# Mutating a nanobody against a VOC domain-containing protein

The target is a VOC domain-containing protein from Pseudomonadota: MKIDYIEFSSPELAATKDFFAQAFGWTFNDYGPEYQELADAGVSGGIASGPLAPPLVILKTDDLEAALEKIRAAGAEITKTIFDFPGGRRFEFREPGGTEMAVWSER

The starting nanobody, numbered sequentially along its chain: QVQLAESGGGLVQPGGSLRLSCSASGGDGTERYAGWYRQAPGKQRELVASIHLMRENGTNYADSVKGRFTISRDNVEKRVYLEMNNLKPEDTAVYYCNARFGGSEYWGQGTQVTVSS

The two are predicted to dock like this:
Amino acid sequence: MKIDYIEFSSPELAATKDFFAQAFGWTFNDYGPEYQELADAGVSGGIASGPLAPPLVILKTDDLEAALEKIRAAGAEITKTIFDFPGGRRFEFREPGGTEMAVWSER
Amino acid sequence: QVQLAESGGGLVQPGGSLRLSCSASGGDGTERYAGWYRQAPGKQRELVASIHLMRENGTNYADSVKGRFTISRDNVEKRVYLEMNNLKPEDTAVYYCNARFGGSEYWGQGTQVTVSS
Repeated sequence: MKIDYIEFSSPELAATKDFFAQAFGWTFNDYGPEYQELADAGVSGGIASGPLAPPLVILKTDDLEAALEKIRAAGAEITKTIFDFPGGRRFEFREPGGTEMAVWSER
Repeated sequence: QVQLAESGGGLVQPGGSLRLSCSASGGDGTERYAGWYRQAPGKQRELVASIHLMRENGTNYADSVKGRFTISRDNVEKRVYLEMNNLKPEDTAVYYCNARFGGSEYWGQGTQVTVSS
């Protein structure tokens, strides 16, 4: 199970995008005022308009239920149970040290 | 090398329905965006519908098709669909599948949709 996607949350999306473009030379695919996708940043990701929060690291698995049970058995709290979204399904968790993350699958 | 292929176009009467399908070959698991565009004769290519695979509310529609068209993706077969209902003569166009893999944009060859009596 590996890091697949990084999602930034910014209350000032345009400013965040402009900073990443100016400072790092990143490019973006435009999905309107609420979302920008990273196009050339070395990892897949996006900037969502939203409250200030740590970047969300999203892992990918072929078996979402097995990943959930493994992560729970390792001592994580499931903070959002499995839900559907356009690319598949996802859940969210907090590991014992306090880091919040997500896991997604295409099925 | 990613290649996109559309199918499901054809001739239909006003009020009819069609389902377009787009398949990708050569993908590497980096697809995050897919869309349908259309181009009528003498007009610019325009967005019809799009789906961002990583967003919970990742679908978007042109105003002219809202409530009539639905974009979806079969995540097992990696196919993107456009369900077109209540078709109108104004929907007549070549429809193109569009997708992004690893930040690179790809286009299909297009499929003709003709809405006529």

All structures and effects described here come from computational predictions of the binding interface, not from measurements.

Step 1. Y33->R/L53->Y/R55->P/G58->R is predicted to impair binding. In the starting design, Y33 in CDR1 rests on target Y31, while in CDR2, L53 forms a backbone hydrogen bond with target G87 and R55 lies against target Y35. The variant cannot be placed reliably, so the responsible mutation is unclear. The start remains the incumbent, the design to beat.

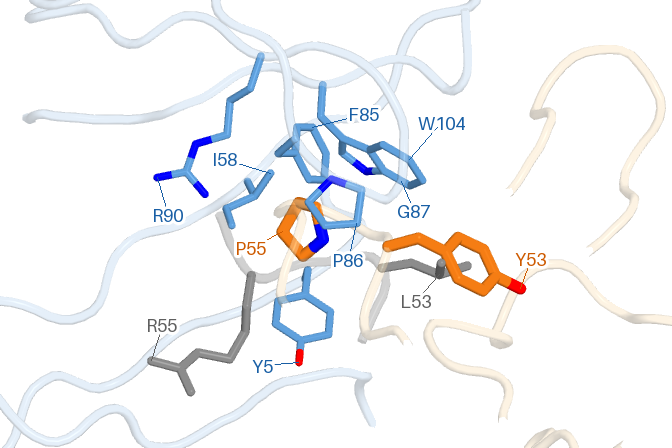
R55->P and L53->Y overlaid on the earlier pose near target Y5, P86, G87 and W104, with old side chains gray, new ones orange and target residues blue. These views use one predicted model apiece and draw its polar contacts as dashes; some don't hold up in repeat predictions, and the text doesn't count them.

Step 2. H52->A leaves predicted binding about the same. This CDR2 histidine packs against target Y31 and Y35 and hydrogen-bonds to target E37. Alanine still touches the tyrosines but gives up the bond, which therefore seems dispensable. The incumbent stays.

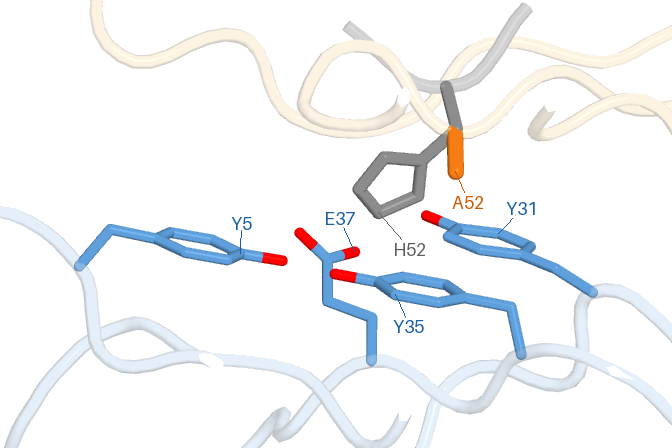
H52->A beside target Y31, Y35 and E37.

Step 3. R32->S/R100->N is expected to have little effect on affinity. In CDR1, position 32 trades a salt bridge with target D4 for a hydrogen bond to target E37. In CDR3, position 100 leaves target N29 and Y31 for the backbone of target L38. The pose shifts and binder T30 picks up D4, so new contacts may offset the lost ones. Neither mutation is kept.

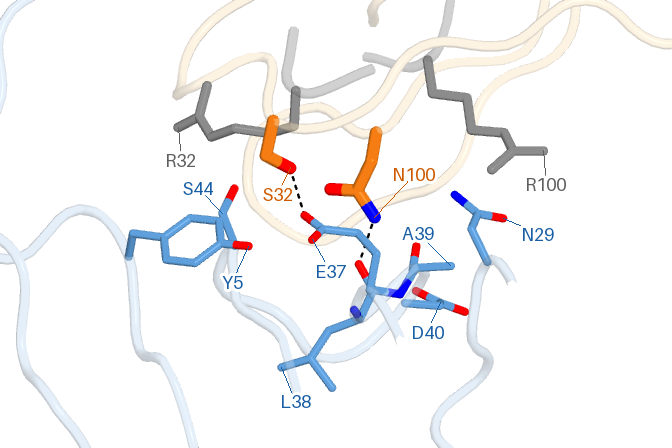
R32->S and R100->N with target N29, E37 and L38.

Step 4. A34->S/H52->F is predicted to improve binding and becomes the incumbent. Position 34 has no steady target contact before or after. F52 replaces the hydrogen bond to target E37 with packing against target Y31, Y35 and E37, and binder R55 gains a salt bridge with target E7. A larger, nonpolar ring plausibly suits the tyrosines, though its effect cannot be separated from the serine's.

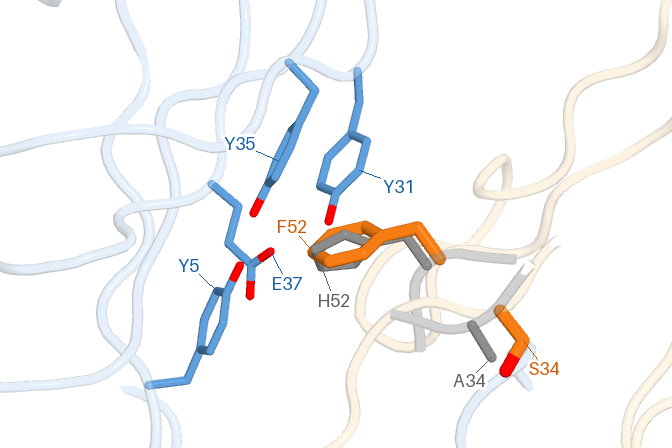
H52->F and A34->S with target Y31, Y35 and E37.

Step 5. With R32->V/R55->W, the nanobody is predicted to bind more weakly, and the incumbent holds. The arginines formed salt bridges with target D4 and E7, which neither uncharged replacement can do. That may matter, but the modelled complex is too uncertain to confirm it.

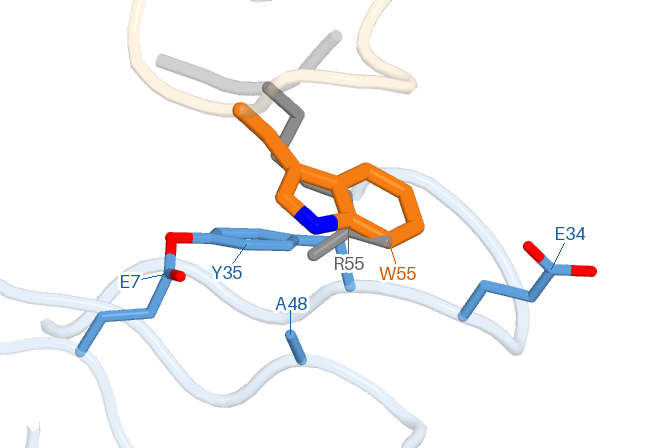
R55->W near target E7, E34 and Y35.

Step 6. G103->K is expected to enhance affinity greatly and is carried forward. The CDR3 glycine had no steady hold on the target. Lysine forms a backbone-to-backbone hydrogen bond with target A39 and packs against target A39 and D40. This new foothold, with a positive charge near an acidic residue, apparently outweighs the loss of binder R55's salt bridge with target E7.

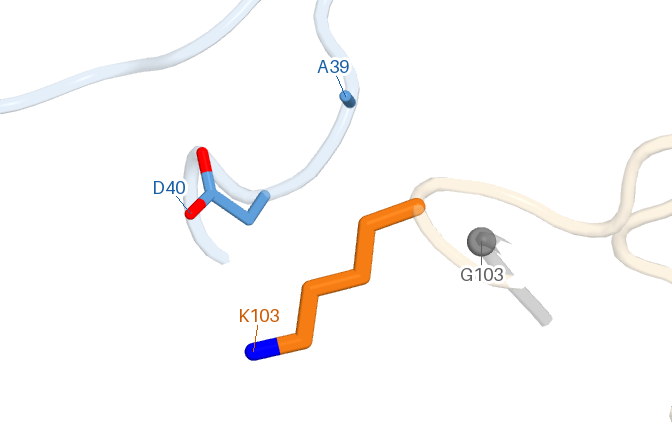
G103->K beside target A39 and D40.

Step 7. Y33->F/L53->F is predicted to impair binding severely, so it is dropped. F53 keeps the bond to target G87 and reaches target Y5 and W104. However, F33 no longer rests on target Y31, and neighbouring binder R32 loses target D4, Y5 and E37. The extra aromatic packing seems not to make up for a loosened CDR1.

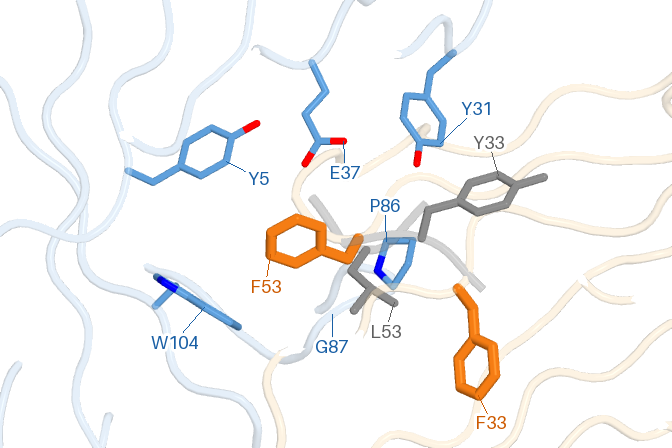
L53->F and Y33->F among target Y5, Y31, G87 and W104.

Step 8. R32->S/L53->V/R55->K/G102->W is expected to reduce affinity sharply, leaving the incumbent in place. The original residues touched target D4, G87, Y35 and N29, respectively. G102 did so through its backbone, and tryptophan might restrict that part of CDR3, but no dependable pose emerges to test the idea.

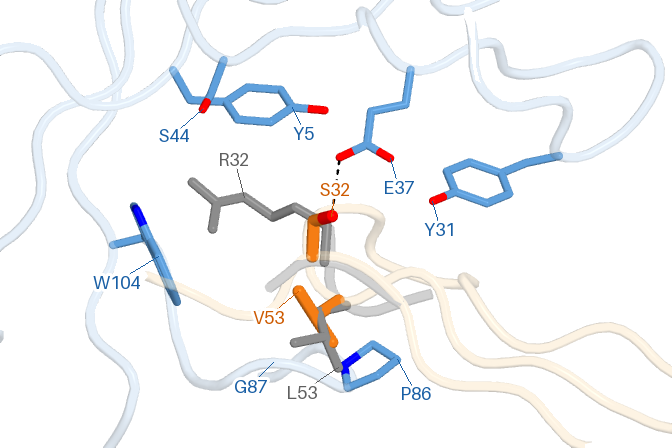
R32->S and L53->V near target Y5, E37, P86 and G87.

Step 9. L53->V alone is predicted to weaken binding and is set aside. Valine keeps both the backbone bond and the packing with target G87, so local contacts do not explain the result. Elsewhere, binder R32 loses target E37 and binder V76 loses target R107, hinting that the shorter, branched side chain subtly changes how the nanobody sits.

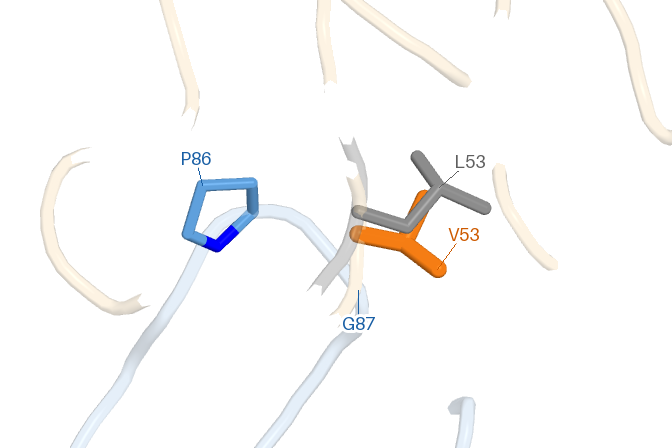
L53->V beside target P86 and G87.

Step 10. The R32->S/Y33->K/F52->L/R55->W variant is predicted to bind far more weakly and is not kept. K33 still meets target Y31, and W55 lies against target E34 and Y35. But S32 loses target D4 and Y5, and L52 no longer reaches target E37. The salt bridge from binder K78 to target E106 also goes, as does binder K103's bond to target A39, so the cost may be spread across the interface.

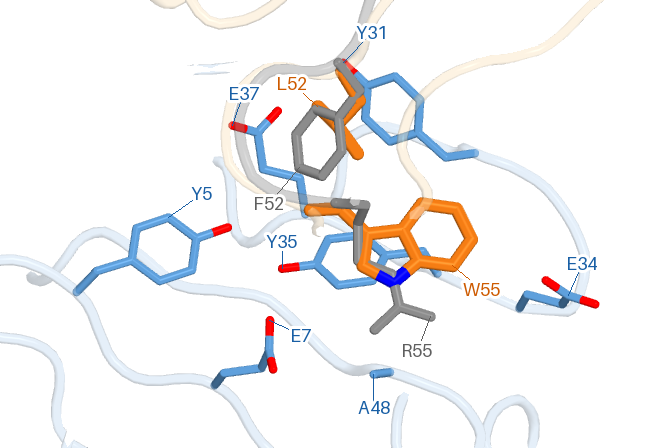
F52->L and R55->W with target Y31, E34, Y35 and E37.

Step 11. For Y33->I/F101->S/K103->S/S104->T, a large drop in affinity is expected, and the incumbent stands. Positions 101 and 104 have no steady target contact in either form. S103 keeps the backbone bond to target A39 but lacks lysine's packing. I33 comes away from target Y31, and binder R32 again loses its contacts.

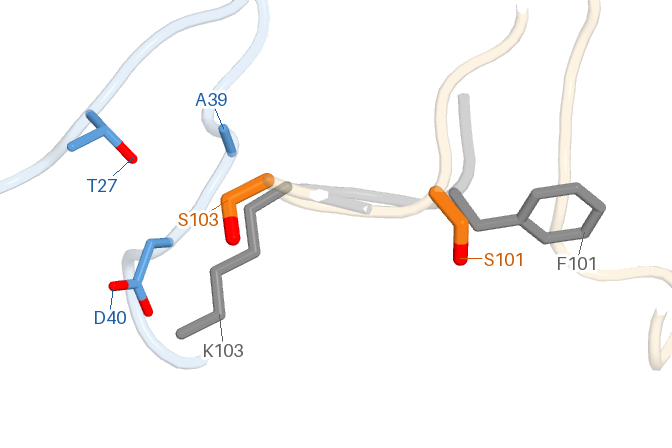
K103->S and F101->S with target T27, A39 and D40.

Step 12. F52->Y/L53->M/R55->Q/R100->L is predicted to impair binding heavily and is discarded. Most of these mutations fall in the CDR2 stretch that covers target Y31, Y35, E37 and G87, whereas R100 only grazed the target. Without a trustworthy pose, no single mutation can be blamed.

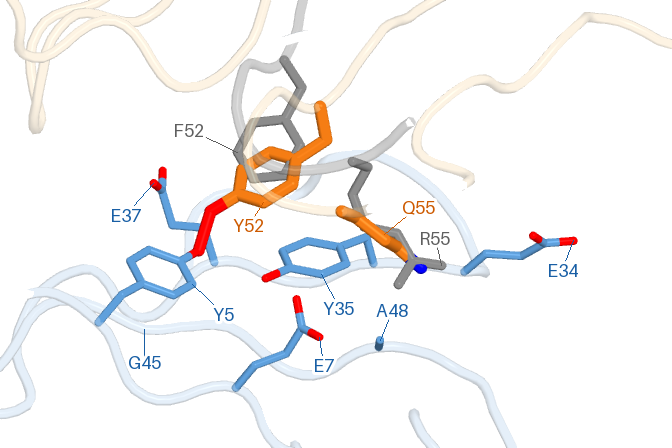
F52->Y and R55->Q near target E7, Y35 and E37.

Step 13. R32->T/Y33->L/R55->E/G58->L is expected to reduce affinity substantially, so the incumbent is unchanged. The set removes the charge paired with target D4 and the ring on target Y31, and enlarges a glycine that just brushed target P86. It also puts an acid near target E7. Repulsion is plausible, but the variant's placement is unresolved.

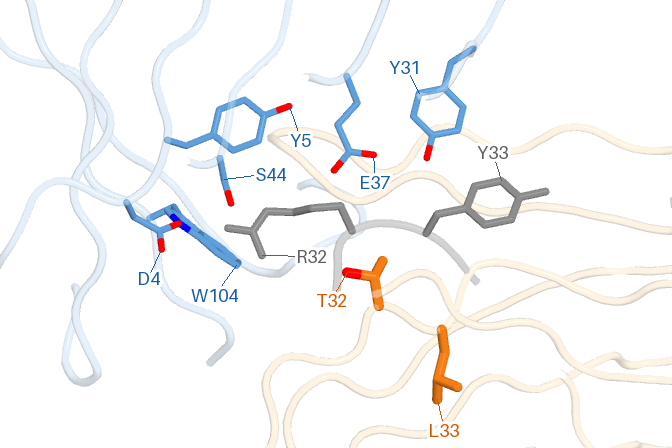
R32->T and Y33->L overlaid on the earlier pose near target D4, Y5, Y31 and E37.

Step 14. Y33->I/K103->S is predicted to bind much more weakly and is rejected. As in step 11, I33 leaves target Y31, binder R32 detaches, and S103 keeps only its backbone bond to target A39. This pair is thus enough for a large loss without the mutations at 101 and 104, though the share of each is unknown.

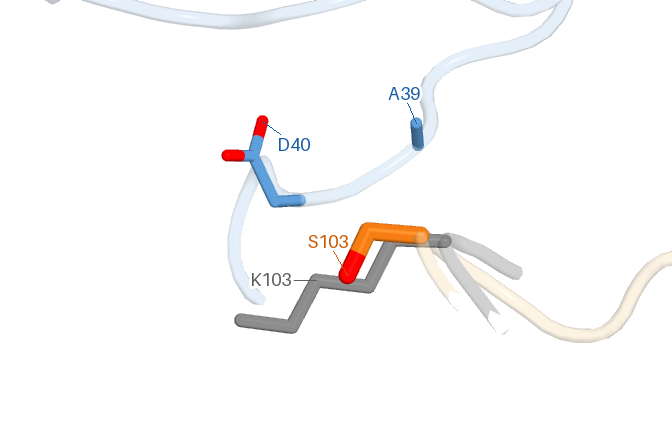
K103->S beside target A39 and D40.

Step 15. T30->S/E31->Q/N57->F/G58->L is predicted to improve binding, making it the new incumbent. Of these positions, only 58 steadily touches the target: where glycine skimmed target P86, leucine packs against target Y31 and Y35. Binder R55 regains its salt bridge with target E7, and binder R73 bonds to the P86 backbone in place of binder N75. Covering the tyrosines is an appealing explanation, but leucine is not tested alone, and it also appeared in step 13's weaker variant.

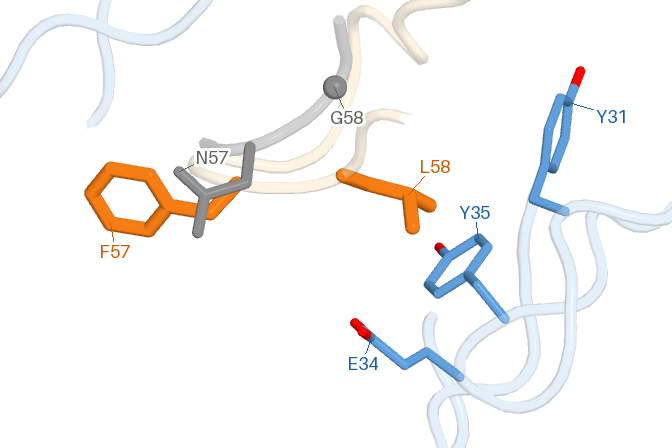
G58->L and N57->F with target Y31, E34 and Y35.

Step 16. With I51->E/R55->T/F57->W/R100->K, affinity is expected to fall steeply, and the incumbent stays. E51 still touches target P86, now placing a charge against a nonpolar ring, and W57 gains packing on target E34 and Y35. T55 loses the salt bridge with target E7. K100 touches target N29 but gives up arginine's hydrogen bond to target Y31 and salt bridge with target E37. These polar losses may outweigh the added packing.

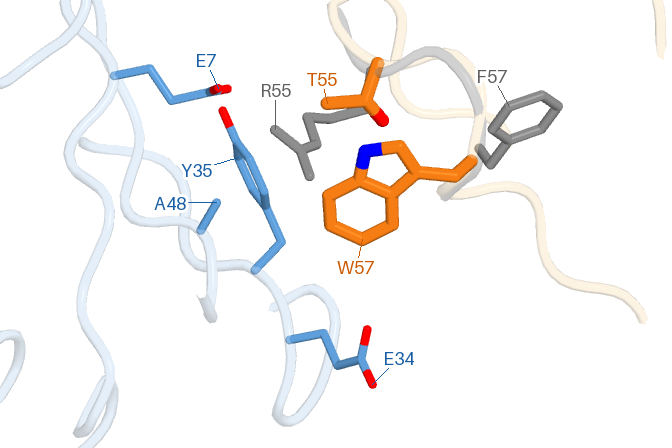
R55->T and F57->W near target E7, E34 and Y35.

Step 17. F52->L/E56->I is predicted to impair binding markedly and is not adopted. L52 loses target E37. In CDR2, E56 formed a salt bridge with target K80 and packed against target F83, while isoleucine lands on target E7 and Y35 instead. The pose shifts, and binder I51 and L53 leave target P86 and G87. The glutamate may help hold CDR2 in register.

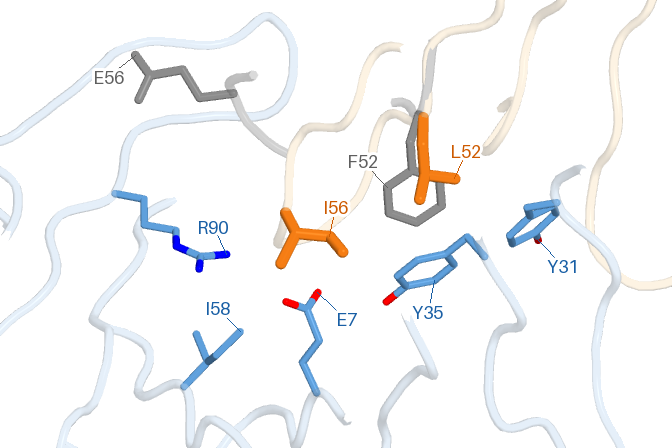
E56->I and F52->L with the old binder overlaid on the new pose, near target E7, Y31 and Y35.

Step 18. L53->V/R100->G is predicted to bind far more weakly, and the incumbent is retained. V53 preserves the contacts with target P86 and G87, but glycine loses arginine's links to target Y31 and E37. Valine alone had a smaller cost in step 9, on an earlier incumbent, which suggests that R100 contributes in this design.

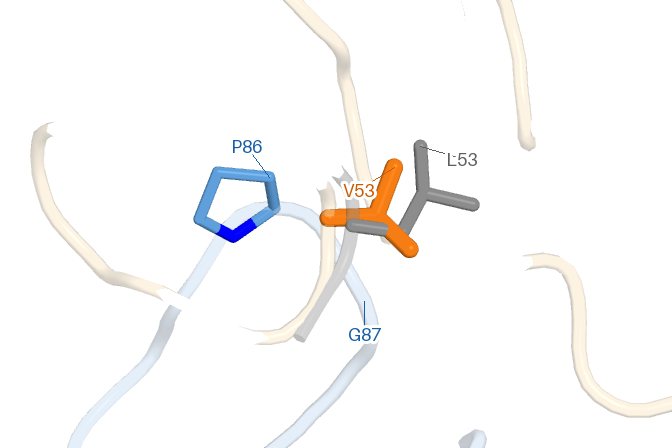
L53->V beside target P86 and G87.

The best design overall comes from step 15 and carries T30->S/E31->Q/A34->S/H52->F/N57->F/G58->L/G103->K. It has a confidently modelled interface and is predicted to bind much more tightly than the start.

Final sequence: QVQLAESGGGLVQPGGSLRLSCSASGGDGSQRYSGWYRQAPGKQRELVASIFLMREFLTNYADSVKGRFTISRDNVEKRVYLEMNNLKPEDTAVYYCNARFGKSEYWGQGTQVTVSS

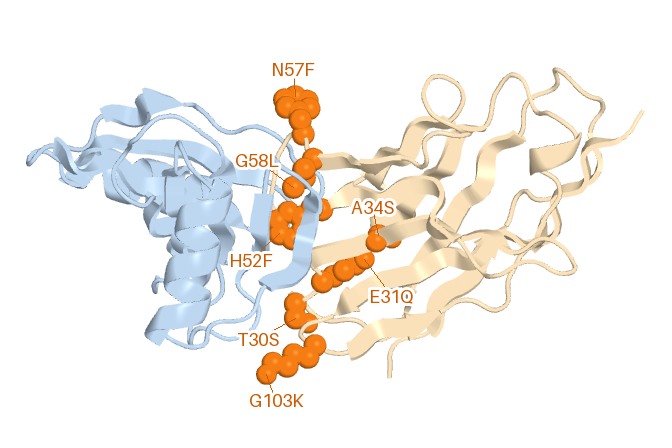
The final complex, with the target pale blue, the binder pale orange and side chains that differ from the start as orange spheres.

The predictions favor a binder that covers target Y31 and Y35 with aromatic or nonpolar side chains, here Y33, F52 and L58. The rest of CDR2 extends that surface: I51 and L53 meet target P86, L53 bonds to the backbone of target G87, and M54 rests on target Y5 and W104. Framework R73 and N75 add hydrogen bonds to the target's D84 to G88 loop.

Around this core, the favored design matches charges, pairing binder R55 with target E7, E56 with target K80, K78 with target E106, and R100 with target E37. Lysine at binder position 103 gives the clearest single predicted gain, although its contacts with target A39 and D40 are not evident in the final model. Binder R32 ends up against target E37, and its early salt bridge with target D4 appears optional.

The predictions argue against valine at binder position 53. They also discourage replacing Y33, R55 or E56, or putting leucine at 52, though these were only tried in combinations. New packing seldom pays in these models when it comes with the loss of established contacts.